# Tuning a helical minibinder against an SDR family oxidoreductase

The binder covers a largely nonpolar surface near the C-terminus of its target, an SDR family NAD(P)-dependent oxidoreductase from a Clostridiales bacterium. Helices and a connecting loop present aliphatic and aromatic side chains there, with a few polar and basic groups among them.

Target sequence: MANRVVWVTGASSGLGKATAEALSKAGWQVIGGARSFQGEQNANENGMICLPLDVTSQESVDVFVEEAISQSGVPEALVCAAGVLTLGPAAQYTDEEMLAVLDVSLMGALRMVRGTLPLMIQNGGGKVVGFSSINGLLPTPYQGAYVAAKHALEGYCECLRMENRDKGIEVMLVEPGDHQGGSDKYRTRAKNTSAAYRDSLQRVCAVIARDEGQGSNPVRLGQKVARTLGKKRLPMRLRVASFSQRAAVILHDILPNRLFLYLLSKYYKV

The 70-residue minibinder lays two helices against this surface.

Starting binder sequence: PTELEIEIMQERRALTIIRRFIRTLQDMLRRGIDKPPAELRGQIAHWKDIYRTVYRIWMAAKAELRRRNQ

Computed backbone of the complex, before any changes:
């Protein structure tokens, strides 16, 4: 048996890249997929093979899976880290904007699971990792599409874990908090922002940018994921967030929801 | 119990838990672990502000309950 094999989507930037690099340094054979990759046949300077992948295209997923199997065989682990973020008033997203966020973060993971999971089961087992977020548990104003997509991924992965518990399949959610090098380069703005929301949106965006600038090191998150993925059994959730963000999840569960949302509104200056 | 009584109980429980969060952060600061001291001091100030806000709301809710029972 050669190296342990892992496939990572969203591997060109952010936490997906940090995770892929940490896995390579930990001795995994890594195949990374991202829209920007050009089909590199040899491992790059970060120790991974980089193949083009658009998780919103079933055709692209099929091509990626075929080529990745040719390079590595059936993976031991699949890491779904692709995601996009569109800021805007929750009520003013177009259908296309909302569906585009869901298509990357939820449906993209589903497409990869469909193409990979049956092969893992035939191969005696495997591991599926969904990159969620603290926003899979908590709202952020003006990130409603992202919040919805990550909440959906949380429920989907729990179903996936339950359904496959007797098939040698482990399923884990990674729940990152704010990390440096956040999503502002890959963040889009919704087409419609009426005057009623503009000042509030600007204030919230400033808080988001500050929090990302003060966020944790993505390398540390990648290292945590790599260590956890090396284990025989996976926890349902790996929460890699500040003490305050983890505490906020607890507070969300115990405060009256009206009060919790009031406190969060104050924090974001809505 | 009424909706107001439930909210009062939830707020009281939250105050206890928030106090424990503050103590945990203060201990981290004292021991020099996990985060830079300036970041920990900022988090402590933030959670103390949350405590004061929840405390004020809890006190107001108790006063309202007393008014309803007159």
């Amino acid at each position: 048996m050669a190296n342990r094999v892992v496939w990572v989507t969203g591997a060109s930037s952010g936490l997906g890249k940090a995770t892929a690099e940490a896995l390579s340094k930990a001795g995994w054979q890594v195949i990374g997929g991202a829209r920007s990759f050009q089909g590199e046949q040899n491992a790059n300077e970060n120790g991974m093979i980089c193949l083009p992948l658009d998780v919103t295209s079933q055709e692209s997923v099929d091509v990626f899976v075929e080529e990745a199997i040719s390079q590595s065989g059936v993976p031991e682990a699949l890491v779904c880290a692709a995601g996009v973020l569109t800021l805007g008033p929750a009520a003013q997203y177009t259908d296309e904007e909302m569906l585009a966020v869901l298509d990357v973060s939820l449906m993209g993971a589903l497409r990869m699971v469909r193409g990979t999971l049956p092969l893992m089961i035939q191969n005696g087992g495997g591991k599926v990792v969904g990159f969620s977020s603290i926003n899979g548990l908590l709202p952020t104003p003006y990130q409603g599409a992202y919040v919805a997509a990550k909440h959906a991924l949380e429920g989907y992965c729990e179903c996936l874990r339950m359904e496959n518990r007797d098939k040698g399949i482990e399923v884990m959610l990674v729940e990152p908090g704010d990390h440096q090098g956040g999503s502002d380069k890959y963040r889009t703005r919704a087409k419609n922002t009426s005057a009623a929301y503009r000042d509030s949106l600007q204030r919230v965006c400033a808080v988001i940018a500050r929090d990302e600038g003060q966020g944790s090191n993505p390398v540390r998150l990648g290292q945590k994921v790599a260590r956890t993925l090396g284990k025989k059994r996976l926890p349902m959730r790996l929460r890699v967030a500040s003490f305050s963000q983890r505490a906020a999840v607890i507070l969300h569960d115990i405060l009256p929801n009206r009060l919790f949302l009031y406190l969060l509104s104050k924090y974001y200056k809505v | 119990p009424t909706e107001l009584e439930i909210e009062i109980m939830q707020e009281r429980r939250a105050l206890t838990i928030i106090r424990r969060f503050i103590r945990t952060l203060q201990d981290m600061l004292r021991r020099g672990i996990d985060k830079p001291p300036a970041e920990l001091r900022g988090q402590i100030a933030h959670w103390k502000d949350i405590y004061r806000t929840v405390y004020r709301i809890w006190m107001a809710a108790k006063a309202e309950l007393r008014r309803r029972n007159q």

All structures and effects on binding here are computed, not measured, and may be mistaken. Each trial mutates the working design, meaning the best binder so far, and is compared with it.

## Trial 1: Ala14Thr, Ile17Gly, Trp47Asn

Q: Binder Ala14 and Ile17 meet target Ile254, with Ala14 also touching Leu255. Binder Trp47 hydrogen-bonds to target Ser244 and covers Ala247 and Leu251. What if they become threonine, glycine and asparagine?

A: The variant ranks far lower and cannot be placed reliably on the target. Lost nonpolar surface and a helix-loosening glycine are plausible causes, though their effects cannot be separated.

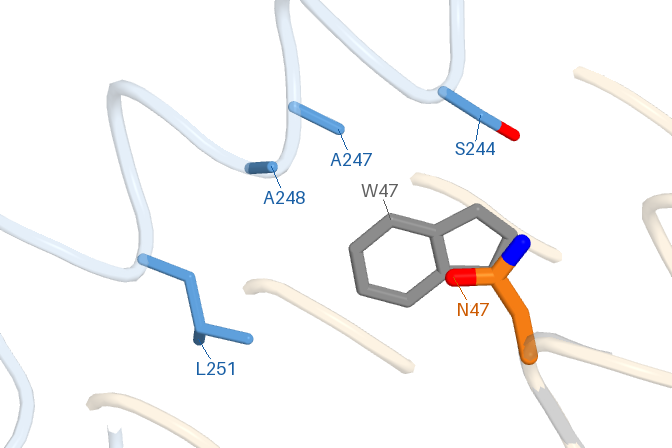
Trp47Asn, overlaid on the earlier pose, with the old side chain gray, the new one orange and target Ser244, Ala247, Ala248 and Leu251 blue. Each close-up shows one of several predicted models, with close polar atoms joined by dashes; the description keeps to bonds found in a majority of the models.

## Trial 2: Thr24Leu

Q: Thr24, in the binder's first helix, rests against target Phe243. How does leucine fare there?

A: It is predicted to be deleterious. Leucine still meets Phe243, but binder Gln43 loses its hydrogen bond to target Ser244, perhaps because the extra bulk shifts the helices.

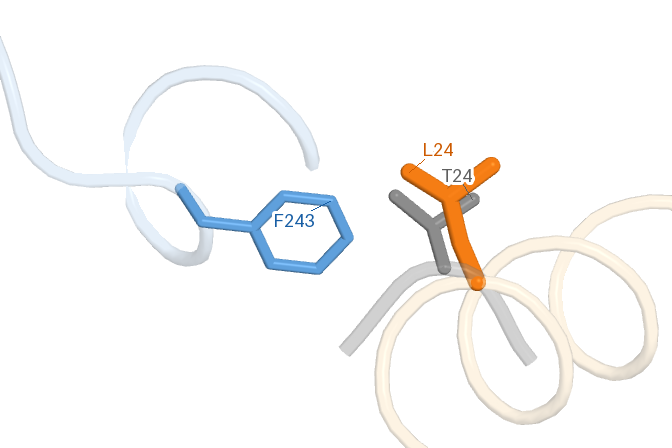
Thr24Leu beside target Phe243.

## Trial 3: Gln10Leu, Ile17Leu

Q: Binder Gln10 touches target Pro256, and binder Ile17 touches target Ile254. What does leucine at both positions do?

A: The pair is predicted to be neutral and is not kept. Both contacts persist, suggesting some tolerance at these positions.

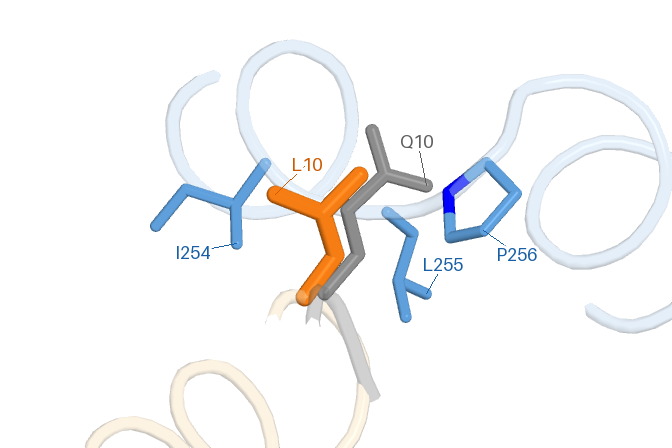
Gln10Leu near target Ile254, Leu255 and Pro256.

## Trial 4: Arg13Met, Phe21Leu

Q: Binder Arg13 grazes target Ile254, while binder Phe21 spans target Phe243, Ala247 and Ile250. What follows from methionine and leucine, respectively?

A: This variant ranks lower. Met13 settles against Ile254, but Leu21 reaches only Phe243, and binder Ile17, Leu25 and Val54 lose contacts. Removing the broad ring may outweigh the gains elsewhere.

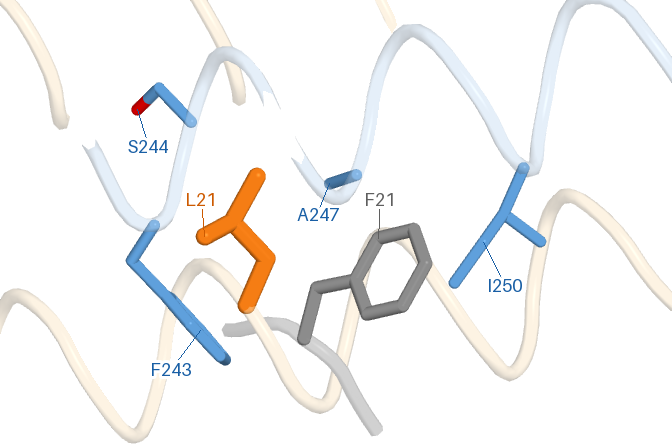
Phe21Leu with target Phe243, Ser244, Ala247 and Ile250.

## Trial 5: Trp47Tyr

Q: Trp47, in the binder's second helix, lies over target Ser244, Ala247 and Leu251. What happens with tyrosine, another aromatic hydrogen-bond donor?

A: The mutation is predicted to be deleterious. The binder's placement becomes uncertain, so no contacts can explain the result, but this design may depend on the larger ring.

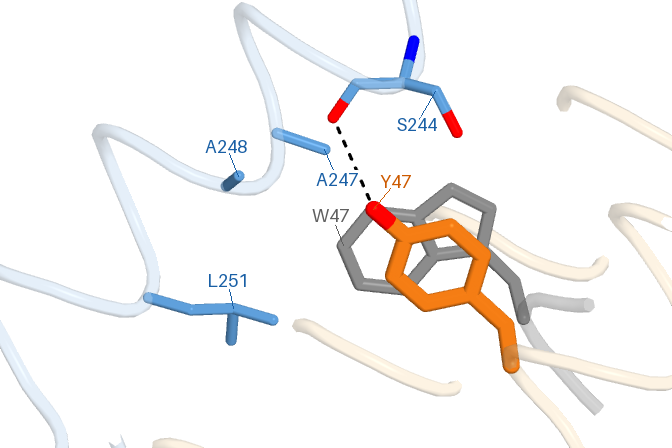
Trp47Tyr with target Ser244, Ala247, Ala248 and Leu251.

## Trial 6: Glu11Met

Q: Binder Glu11 sits against target Pro256 and Leu259. How does methionine compare?

A: It ranks far higher and enters the working design. Met11 touches the same two residues, so the likely gain is chemical. Shielding a carboxylate from water is costly, whereas a flexible, nonpolar chain suits proline and leucine.

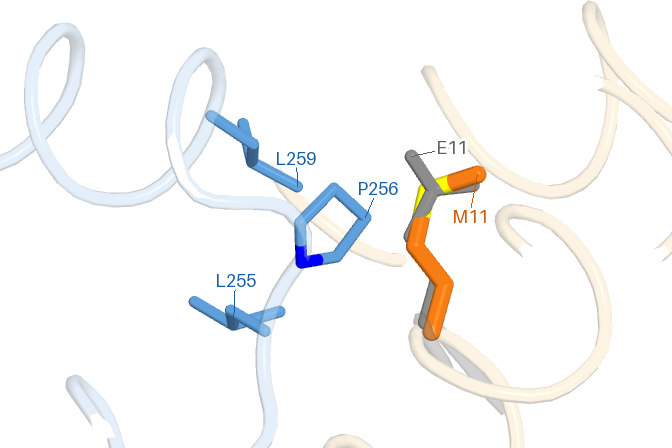
Glu11Met beside target Leu255, Pro256 and Leu259.

## Trial 7: Arg13Gln, Leu25Ile, Ile50Leu

Q: Binder Leu25 contacts target Phe243, while binder Arg13 skims target Ile254 and binder Ile50 skims target Leu251 and Leu263. What if the arginine becomes glutamine and the other two exchange identities?

A: The set is predicted to be strongly deleterious. Gln13, Ile25 and Leu50 meet Ile254, Phe243 and Leu263, respectively, although binder Val54 leaves target Leu259. These contacts do not readily explain so large a drop.

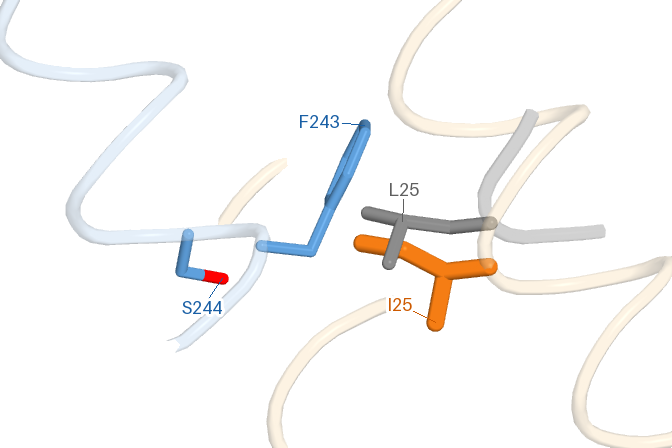
Leu25Ile near target Phe243 and Ser244.

## Trial 8: Glu7Asn, Ile18Val, Leu25Phe

Q: Binder Glu7, Ile18 and Leu25 touch target Pro256, Leu251 and Phe243, respectively. What comes of shortening the first two and making the third aromatic?

A: The design ranks far lower. Each new residue keeps its partner, but binder Thr24 loses Phe243 and binder Trp47 loses its hydrogen bond to target Ser244. Crowding by Phe25 is one possible cause.

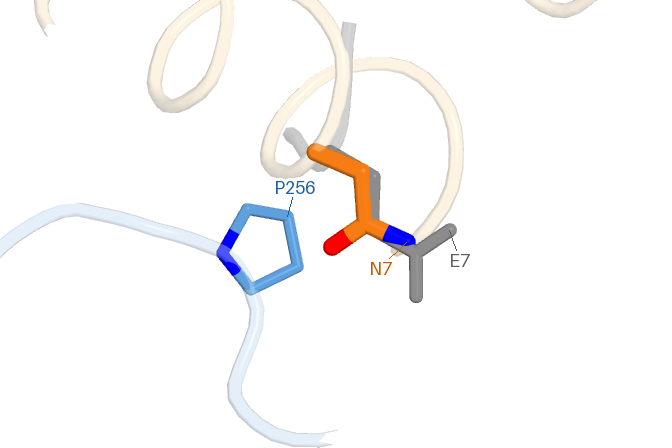
Glu7Asn beside target Pro256.

## Trial 9: Met11Phe, Ala14Phe, Thr24Ile

Q: Binder Met11 and Ala14 together cover target Ile254, Leu255, Pro256 and Leu259, and binder Thr24 meets target Phe243. How do two phenylalanines and an isoleucine fare?

A: They are predicted to be strongly deleterious, and no dependable binding arrangement emerges. A ring may not fit in alanine's space, though any of the three could contribute.

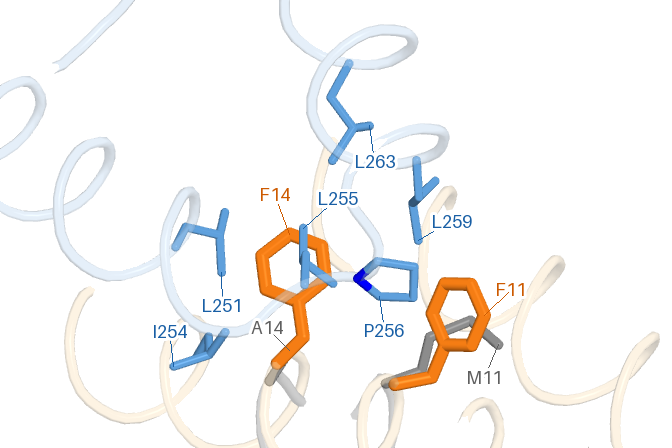
Ala14Phe and Met11Phe, overlaid on the earlier pose, with target Leu251, Ile254, Leu255, Pro256, Leu259 and Leu263.

## Trial 10: Gln43Asp

Q: Binder Gln43 hydrogen-bonds to target Ser244. What does the shorter, charged aspartate do?

A: It is predicted to be beneficial and is carried forward. Asp43 only brushes Ser244, while binder Glu39 gains contact with target Gln214. A shorter side chain may let this end of the helix settle better, even without the hydrogen bond.

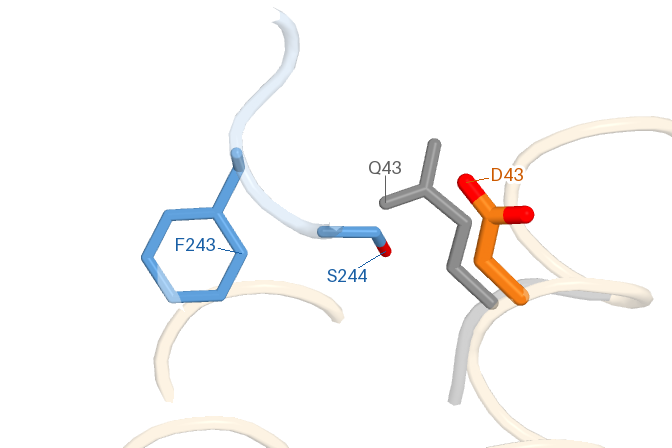
Gln43Asp near target Phe243 and Ser244.

## Trial 11: Met11Ala, Met28Leu

Q: Binder Met11 covers target Pro256 and Leu259, and binder Met28 touches target Phe243. What if they become alanine and leucine?

A: The pair ranks far lower. Leu28 retains Phe243, but Ala11 has no lasting partner. Binder Glu7, Ala14 and Val54 also lose contacts, while new ones form around target Ser242. Uncovering Pro256 and Leu259 is the likelier cause, given trial 6.

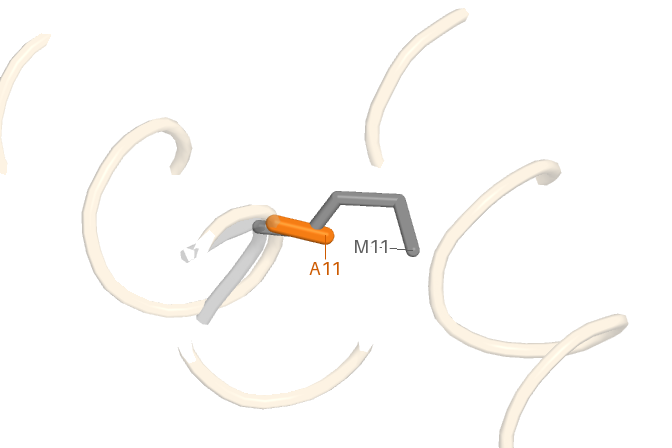
Met11Ala, with the old binder overlaid on the new pose and no target residue near enough to draw.

## Trial 12: Trp47Tyr

Q: Binder Trp47 still hydrogen-bonds to target Ser244 and touches Ala247 and Leu251. How does tyrosine fare with binder Met11 and Asp43 present?

A: Here it is predicted to be neutral, and tryptophan stays. Tyr47 gives up Leu251 but keeps Ala247 and hydrogen-bonds to the backbone of target Ser244 and Ala248. The contrast with trial 5 suggests that a better fit elsewhere makes the smaller ring acceptable.

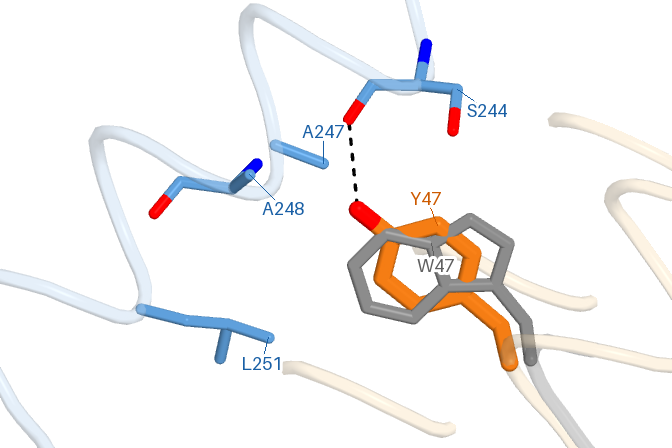
Trp47Tyr beside target Ser244, Ala247, Ala248 and Leu251.

## Trial 13: Ile18Met, Leu25Val, Asp43Glu

Q: Binder Ile18 and Leu25 contact target Leu251 and Phe243, while binder Asp43 lightly touches target Ser244. What do methionine, valine and glutamate bring?

A: Together they are predicted to be strongly deleterious. Met18 and Val25 keep their partners and Glu43 hydrogen-bonds to Ser244, but binder Glu39 leaves target Gln214. The longer glutamate may undo the fit that aspartate allows, and valine is a poorer helix former than leucine.

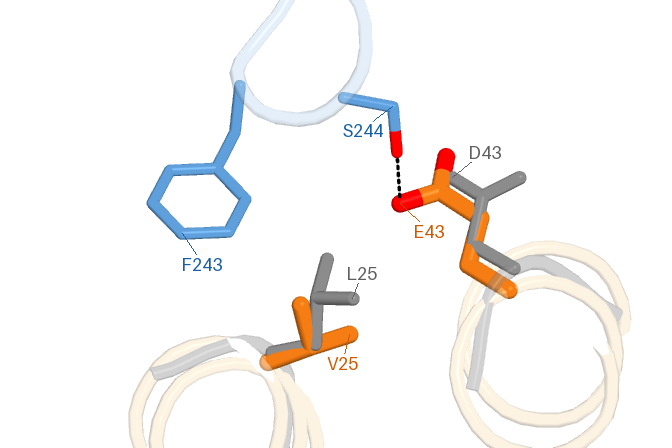
Leu25Val and Asp43Glu with target Phe243 and Ser244.

## Trial 14: His46Leu, Ile57Thr

Q: On the binder's second helix, His46 leans on target Tyr267 and Ile57 scarcely reaches target Leu259. What happens with leucine and threonine?

A: The variant ranks higher, and both mutations join the working design. Leu46 keeps Tyr267 and Thr57 engages Leu259. Binder Ile50, Thr53 and Val54 gain target Leu263, Tyr262 and Leu255, respectively. The helix seems to seat more closely, though neither mutation can be credited alone.

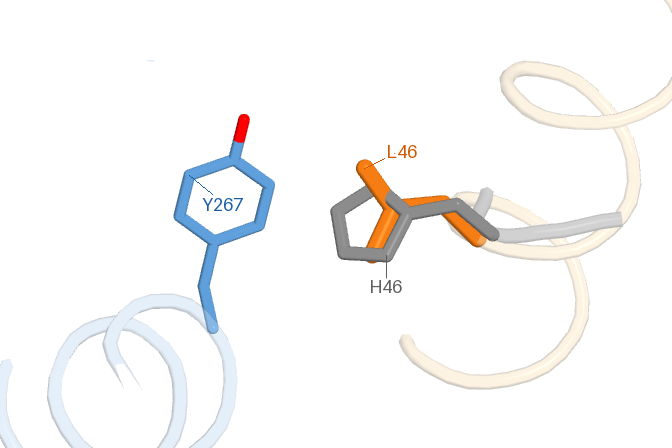
His46Leu beside target Tyr267.

## Trial 15: Ile17Ala

Q: Binder Ile17 lies against target Ile254. What is the effect of trimming it to alanine?

A: The change is predicted to be neutral and is not adopted. Ala17 hardly reaches Ile254, and binder Asp43 gains a hydrogen bond to target Ser244. The isoleucine contact may matter little, or its loss may be offset.

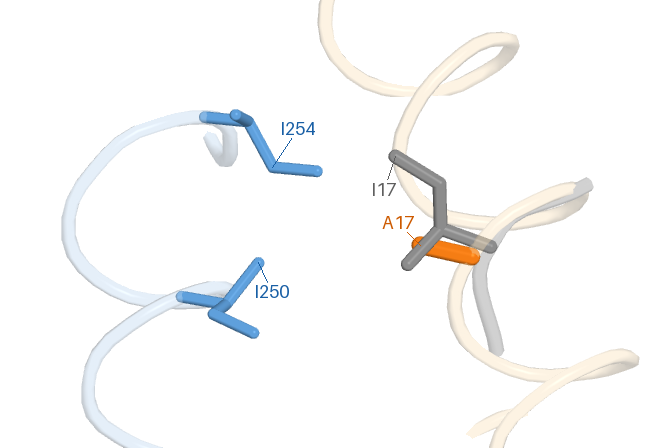
Ile17Ala near target Ile250 and Ile254.

## Trial 16: Glu39Gln, Trp47Tyr, Arg56Glu

Q: Binder Glu39 touches target Gln214, binder Trp47 covers target Ser244, Ala247 and Leu251, and binder Arg56 has no consistent partner. How do glutamine, tyrosine and glutamate compare?

A: The combination is predicted to be beneficial, and all three are kept. Gln39 stays on Gln214, Tyr47 hydrogen-bonds to the target backbone at Ser244 and Ala248, and Glu56 finds no regular partner. Binder Phe21 now reaches Leu251, possibly replacing the contact that tryptophan supplied, and binder Asp43 rests on Ser244. No single mutation is isolated as the cause.

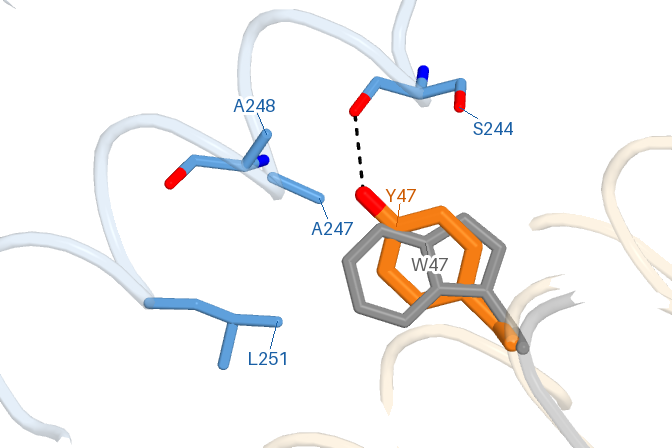
Trp47Tyr among target Ser244, Ala247, Ala248 and Leu251.

## The resulting design

The best design overall carries Glu11Met, Glu39Gln, Gln43Asp, His46Leu, Trp47Tyr, Arg56Glu and Ile57Thr. It ranks far higher than the start, and its interface is predicted with confidence.

Final binder sequence: PTELEIEIMQMRRALTIIRRFIRTLQDMLRRGIDKPPAQLRGDIALYKDIYRTVYETWMAAKAELRRRNQ

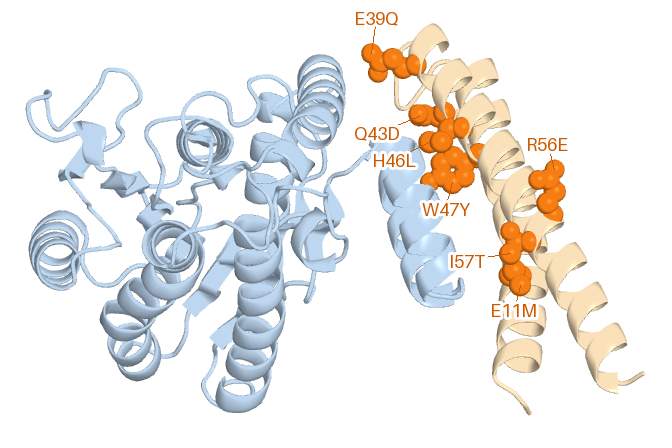
The whole final complex, with the target pale blue, the binder pale orange and side chains that differ from the start as orange spheres.

## What this target wants from a binder

On the binder's first helix, the predictions favor nonpolar side chains of matched size. The clearest case is methionine at position 11, against target Pro256 and Leu259. Combined mutations suggest, less directly, keeping small Ala14 beside target Ile254 and Leu255, Ile18 on target Leu251, and aromatic Phe21 with Leu25 around target Phe243. Positions 10 and 17 appear more forgiving.

On the second helix, they favor short Asp43 near target Ser244 and an aromatic hydrogen-bond donor at position 47, where tyrosine is tolerated only in the later designs. Binder Leu46 and Thr57 are favored as a pair, facing target Tyr267 and Leu259. Acidic residues complete the modelled interface, with binder Glu3 and Glu7 forming salt bridges to target Arg258, and binder Asp49 to target Lys266.

The predictions disfavor glutamate at binder position 11, leucine at 24, and combinations that strip large side chains from 11, 21 or 47 or add bulk at 14. An extra hydrogen bond or a more hydrophobic residue does not by itself ensure better predicted binding, since the side chain must also suit the space available.